Biochemist: The target is an acylphosphatase from Alphaproteobacteria.

Target sequence: MTNTEIKTYRLIIKGKVQNVGFRHWFSDLAISLGLNGYVQNKQSKDEVEAIVQGDMQSILSITEKSKTGPHLALVEGVIPSNIISNVKYSGFIVKYENN

Starting antibody Fv: VH: EVQLVQSGAEVKKPGESLKISCKGSGYDLTNLYIGWVRQMPGKGLEWMGLISLEEGVTEYSPSFQGQVTISADKSITTAYLQWSSLKASDTAMYYCAREKKYDDDDFDSWGQGTLVTVSS VL: DIVMTQTPLSSPVTLGQPASISCRSSQSFLGDAFLYLLSWLQQRPGQPPRLLIYEASKRASGVPDRFSGSGAGTDFTLKISRVEAEDVGVYYCMQNLDYPVTFGGGTKVEIK

Structural biologist: Every structure and binding effect here is computed, not measured.

Biochemist: Numbering sequentially along the binder's heavy (HC) and light (LC) chains, the first step is HC Y33V with LC G31H/F34L. Y33 contacts target I84 and hydrogen-bonds to its backbone, G31 grazes target E64, and F34 nestles among target Y9, M56, L60, T63 and P80. Good or bad for binding?

Structural biologist: Bad; predicted binding drops sharply. No reliable pose emerges, and no single mutation can be blamed.

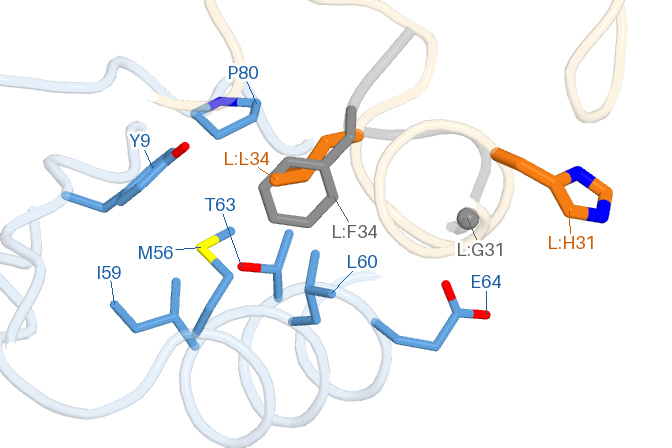
LC F34L and G31H near target Y9, L60 and E64, with old side chains gray, new ones orange and target residues blue. Dashes in these pictures mark polar contacts in a single prediction; the text follows the consensus of the predictions, so the two can differ.

Biochemist: HC V57 touches target I84 and N86, HC E59 touches I84, and LC F34 covers the target's L60 patch. Does HC V57L/E59L with LC F34Y affect binding at all?

Structural biologist: Yes, it is predicted to weaken it. The modelled complex is too uncertain to say why.

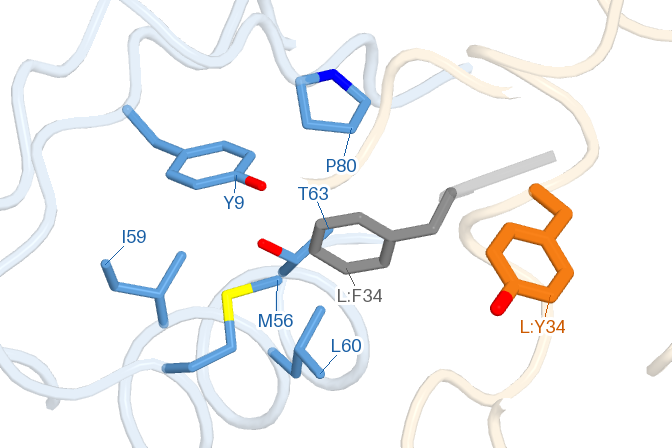
LC F34Y among target M56, L60 and P80.

Biochemist: LC D98 forms a salt bridge with target K7. If the binder carried LC D98T, would binding get stronger?

Structural biologist: No, it is expected to weaken greatly. There is no dependable pose, but losing the charge that pairs with K7 is a likely cause.

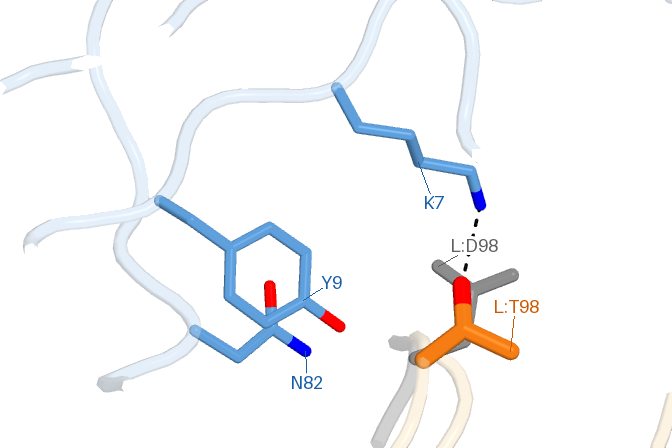
LC D98T beside target K7, Y9 and N82.

Biochemist: HC Y33 grips target I84, HC S52 brushes it, and HC Y102 contacts target I12 and hydrogen-bonds to E47. Could HC Y33I/S52G/Y102V weaken the interaction?

Structural biologist: Yes, severely, by prediction. No convincing complex forms; removing both tyrosines may be responsible, though their effects are not separated.

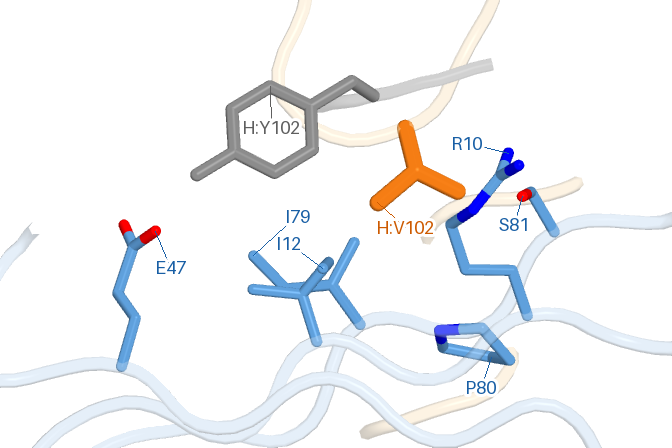
HC Y102V near target R10, I12 and E47.

Biochemist: HC V57 rests against target I84 and N86. Does the HC V57Y variant hold on as well as before?

Structural biologist: No, its modelled hold is far weaker. Its placement is uncertain, but the ring may be too bulky here.

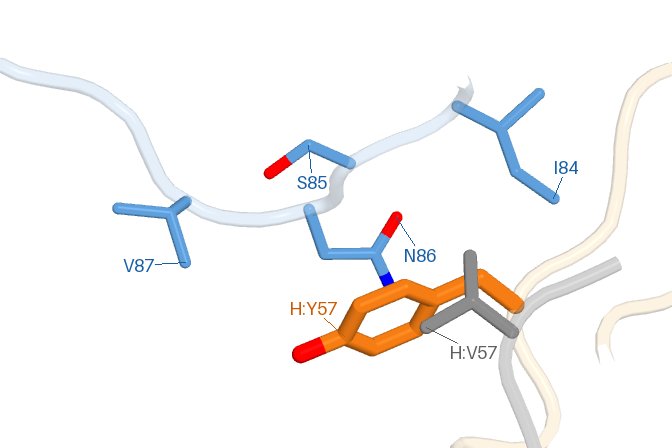
HC V57Y beside target I84, S85 and N86.

Biochemist: LC Y36 leans on target I79. Tell me whether LC Y36R gains or loses affinity.

Structural biologist: It gains predicted affinity and replaces the starting design as the incumbent. Arginine keeps I79, touches target P80, and hydrogen-bonds to P80's backbone and to S81. A long hydrogen-bond donor probably suits this strand.

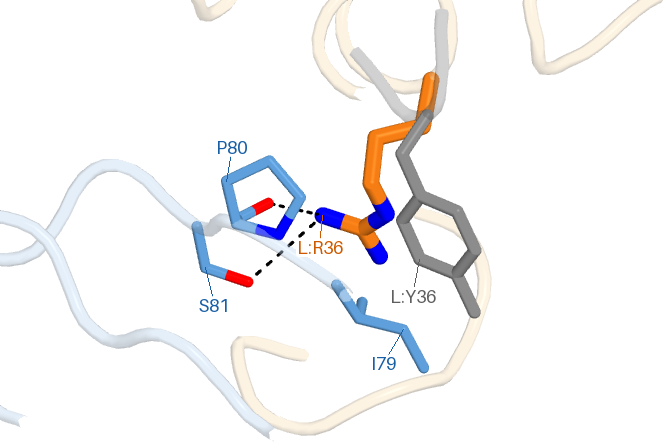
LC Y36R alongside target I79, P80 and S81.

Biochemist: Next door, LC L37 touches target Y9. LC L37F: good idea or bad?

Structural biologist: Good; computed affinity rises, and it joins the incumbent. The ring spans target Y9, P80 and S81, probably filling the space better. LC N96 gains a backbone hydrogen bond to target N82, although HC K101 loses its bonds to target R10 and N82, and HC Y102 leaves I12.

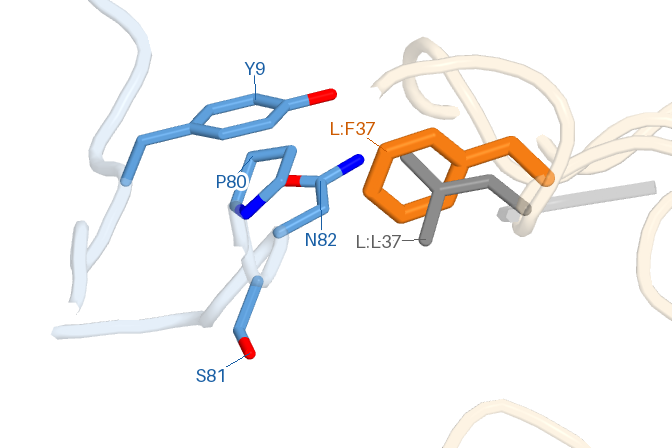
LC L37F near target Y9, P80 and S81.

Biochemist: HC K101 now lies against target I83. Does HC K101I do anything to binding?

Structural biologist: Yes, predicted binding weakens. The residue trades I83 for a backbone hydrogen bond to target S81, while HC Y33 and LC Y99 gain contacts. Those changes don't explain the loss.

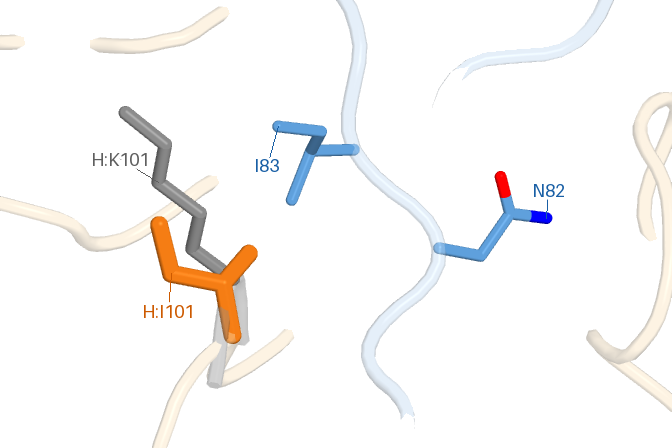
HC K101I beside target N82 and I83.

Biochemist: HC V57 now meets target I84, S85 and N86. Would HC V57A make binding stronger?

Structural biologist: No, modelled binding stays about the same, so the incumbent stands. Alanine gives up N86, but HC E55's backbone bonds to that residue, and HC Y33 and S52 add packing, perhaps compensating.

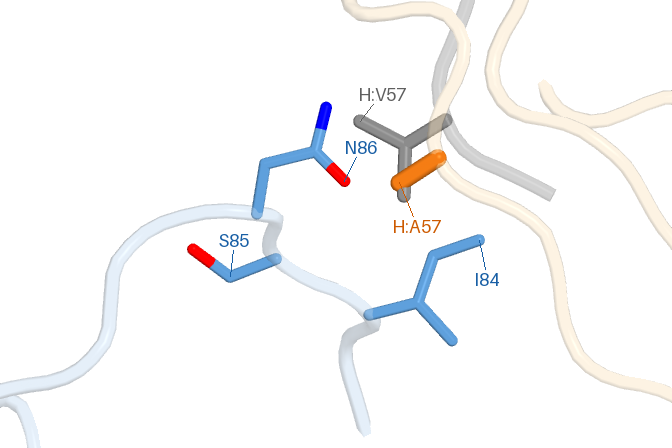
HC V57A next to target I84, S85 and N86.

Biochemist: LC F34 sits on target L60, T63 and P80. Could LC F34S weaken the interaction?

Structural biologist: Yes, the predicted loss is large. Serine makes no lasting contact, LC R36 loses its bond to P80, and LC L97 leaves target M56. The ring apparently anchors this nonpolar patch between helix and strand.

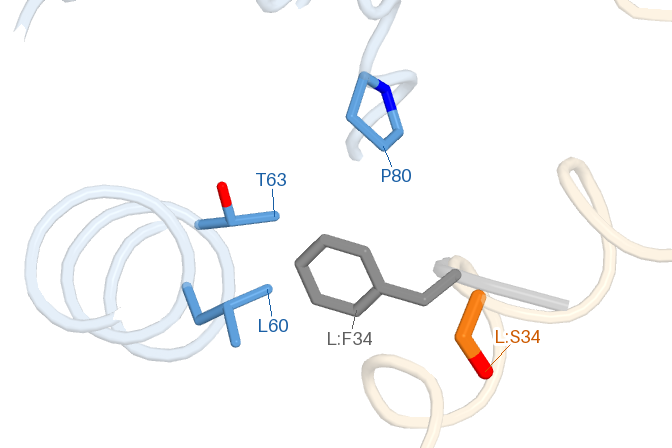
LC F34S with target L60, T63 and P80.

Biochemist: HC Y33 still packs against target I84 and bonds to its backbone. Does HC Y33R hold on as well?

Structural biologist: No, much less well in the prediction. Arginine bonds to target N82's backbone instead, and LC N96 loses its bond to N82. Extra light-chain packing seemingly cannot replace the grip on I84.

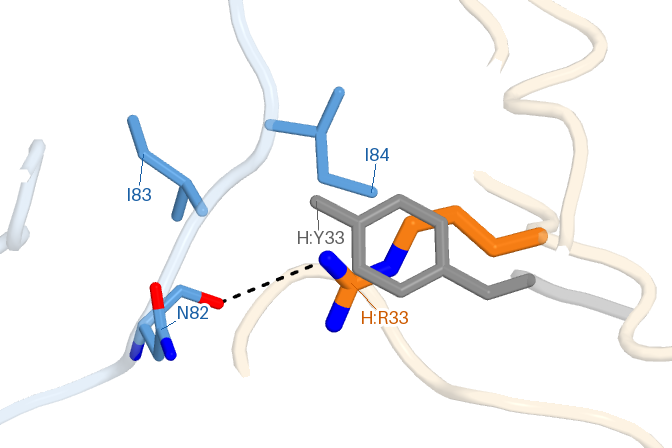
HC Y33R near target N82, I83 and I84.

Biochemist: HC S52 skims target I84, HC V57 spans I84 to N86, and LC A33 touches target P80. Does HC S52D/V57A with LC A33T gain or lose affinity?

Structural biologist: It gains a great deal of predicted affinity, and all three enter the incumbent. D52 and A57 press on I84, T33 keeps P80, and LC L30 and F34 reach target E64, suggesting a snugger fit. V57A alone is neutral, but the credit cannot be divided further.

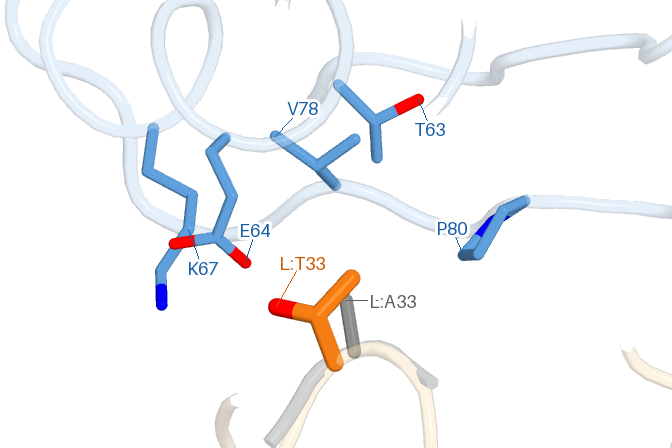
LC A33T near target E64, K67 and P80.

Biochemist: LC L30 touches target E64, LC L97's backbone bonds to target Y9 and N82, and LC D98 contacts target M56 and pairs with K7. Is LC L30H/L97W/D98Y a good idea?

Structural biologist: No; computed binding falls steeply. H30 shifts to target L60, W97 adds M56, and Y98 keeps the packing without the salt bridge. LC F37 also loses Y9. The missing charge fits the D98T result, though any of the three could contribute.

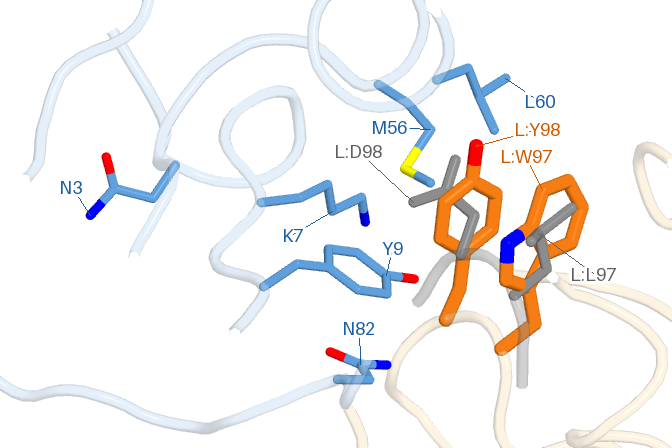
LC L97W and D98Y around target K7, Y9 and M56.

Biochemist: LC F37 covers target Y9, P80 and S81. Does LC F37Y change binding at all?

Structural biologist: Yes, it is predicted to weaken it greatly. Tyrosine bonds to the target backbone at P80, S81 and N82, but packing on P80 and S81 disappears, as do the LC L30 and F34 contacts with E64. Accommodating the hydroxyl may displace the binder's loop.

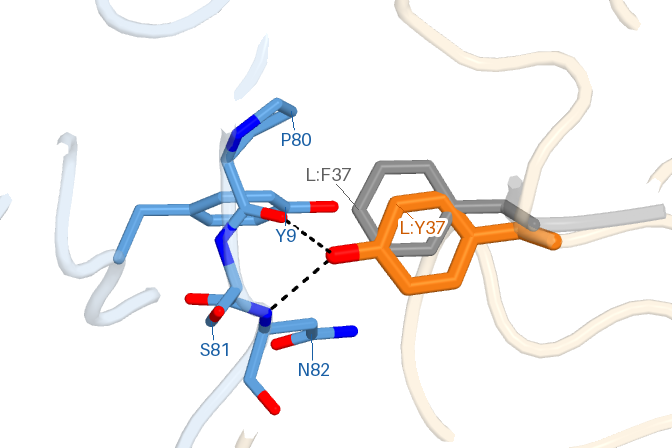
LC F37Y beside target Y9, P80, S81 and N82.

Biochemist: HC Y33 has both packing and a hydrogen bond at target I84. With HC Y33L, would binding get stronger?

Structural biologist: No, it is expected to get far weaker. Leucine finds no stable contact, and LC L30 loses target E64. Hydrophobicity alone seems insufficient without tyrosine's reach and hydroxyl.

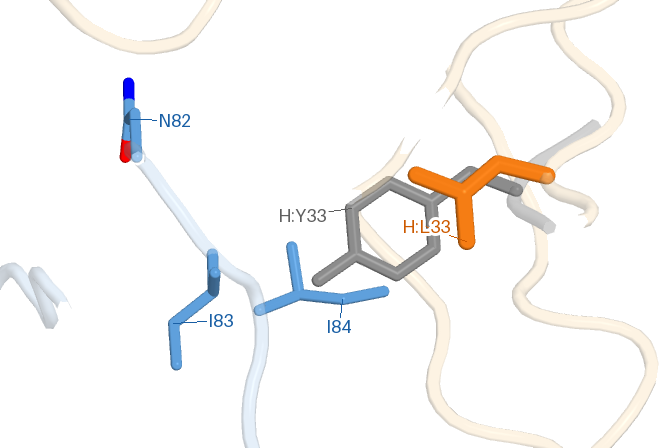
HC Y33L with target N82, I83 and I84.

Biochemist: HC T58 only grazes target I84. Could HC T58V weaken the interaction?

Structural biologist: Unlikely; predicted binding stays similar, and the incumbent keeps threonine. Valine is equally peripheral, which probably explains it.

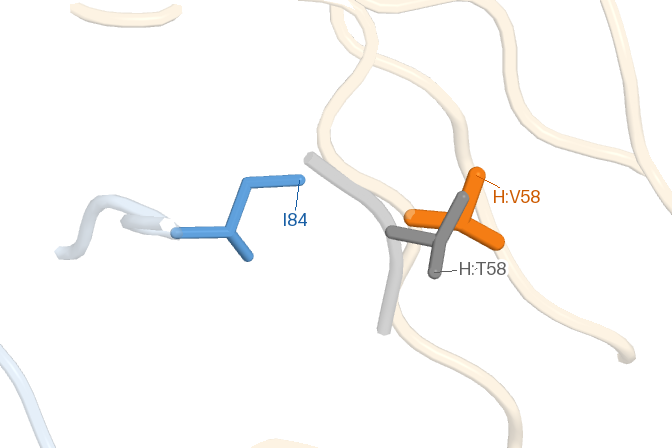
HC T58V near target I84.

Biochemist: Which design comes out best overall?

Structural biologist: The one carrying HC S52D/V57A and LC A33T/Y36R/L37F. It is predicted to bind far better than the start, with a confidently modelled interface.

Its sequence: VH: EVQLVQSGAEVKKPGESLKISCKGSGYDLTNLYIGWVRQMPGKGLEWMGLIDLEEGATEYSPSFQGQVTISADKSITTAYLQWSSLKASDTAMYYCAREKKYDDDDFDSWGQGTLVTVSS VL: DIVMTQTPLSSPVTLGQPASISCRSSQSFLGDTFLRFLSWLQQRPGQPPRLLIYEASKRASGVPDRFSGSGAGTDFTLKISRVEAEDVGVYYCMQNLDYPVTFGGGTKVEIK

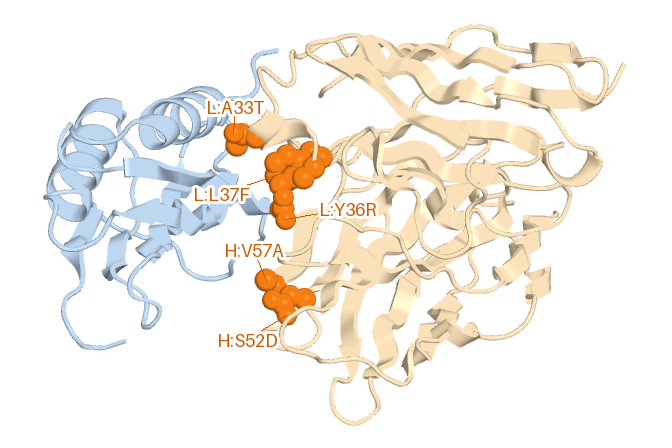
The final complex, with the target pale blue, the binder pale orange and side chains that differ from the start as orange spheres.

Biochemist: So what does this target want from a binder?

Structural biologist: The predictions favor phenylalanines at LC 34 and 37, covering target L60, T63, P80 and Y9. They favor arginine at LC 36, donating a hydrogen bond to target P80's backbone, and aspartate at LC 98, facing target K7. Backbone bonds from LC N96 and L97 to target N82 support this side.

Around target I84, they favor tyrosine at HC 33 and a small residue, valine or alanine, at HC 57. HC D52 and LC T33 are supported only in combination with HC A57. Lysine is preferred over isoleucine at HC 101, while HC 58 tolerates valine.

They argue against replacing HC Y33, putting a large ring at HC 57, shrinking LC F34 or neutralizing LC D98. They also disfavor a hydroxyl on LC F37, where extra hydrogen bonds apparently do not repay the lost packing.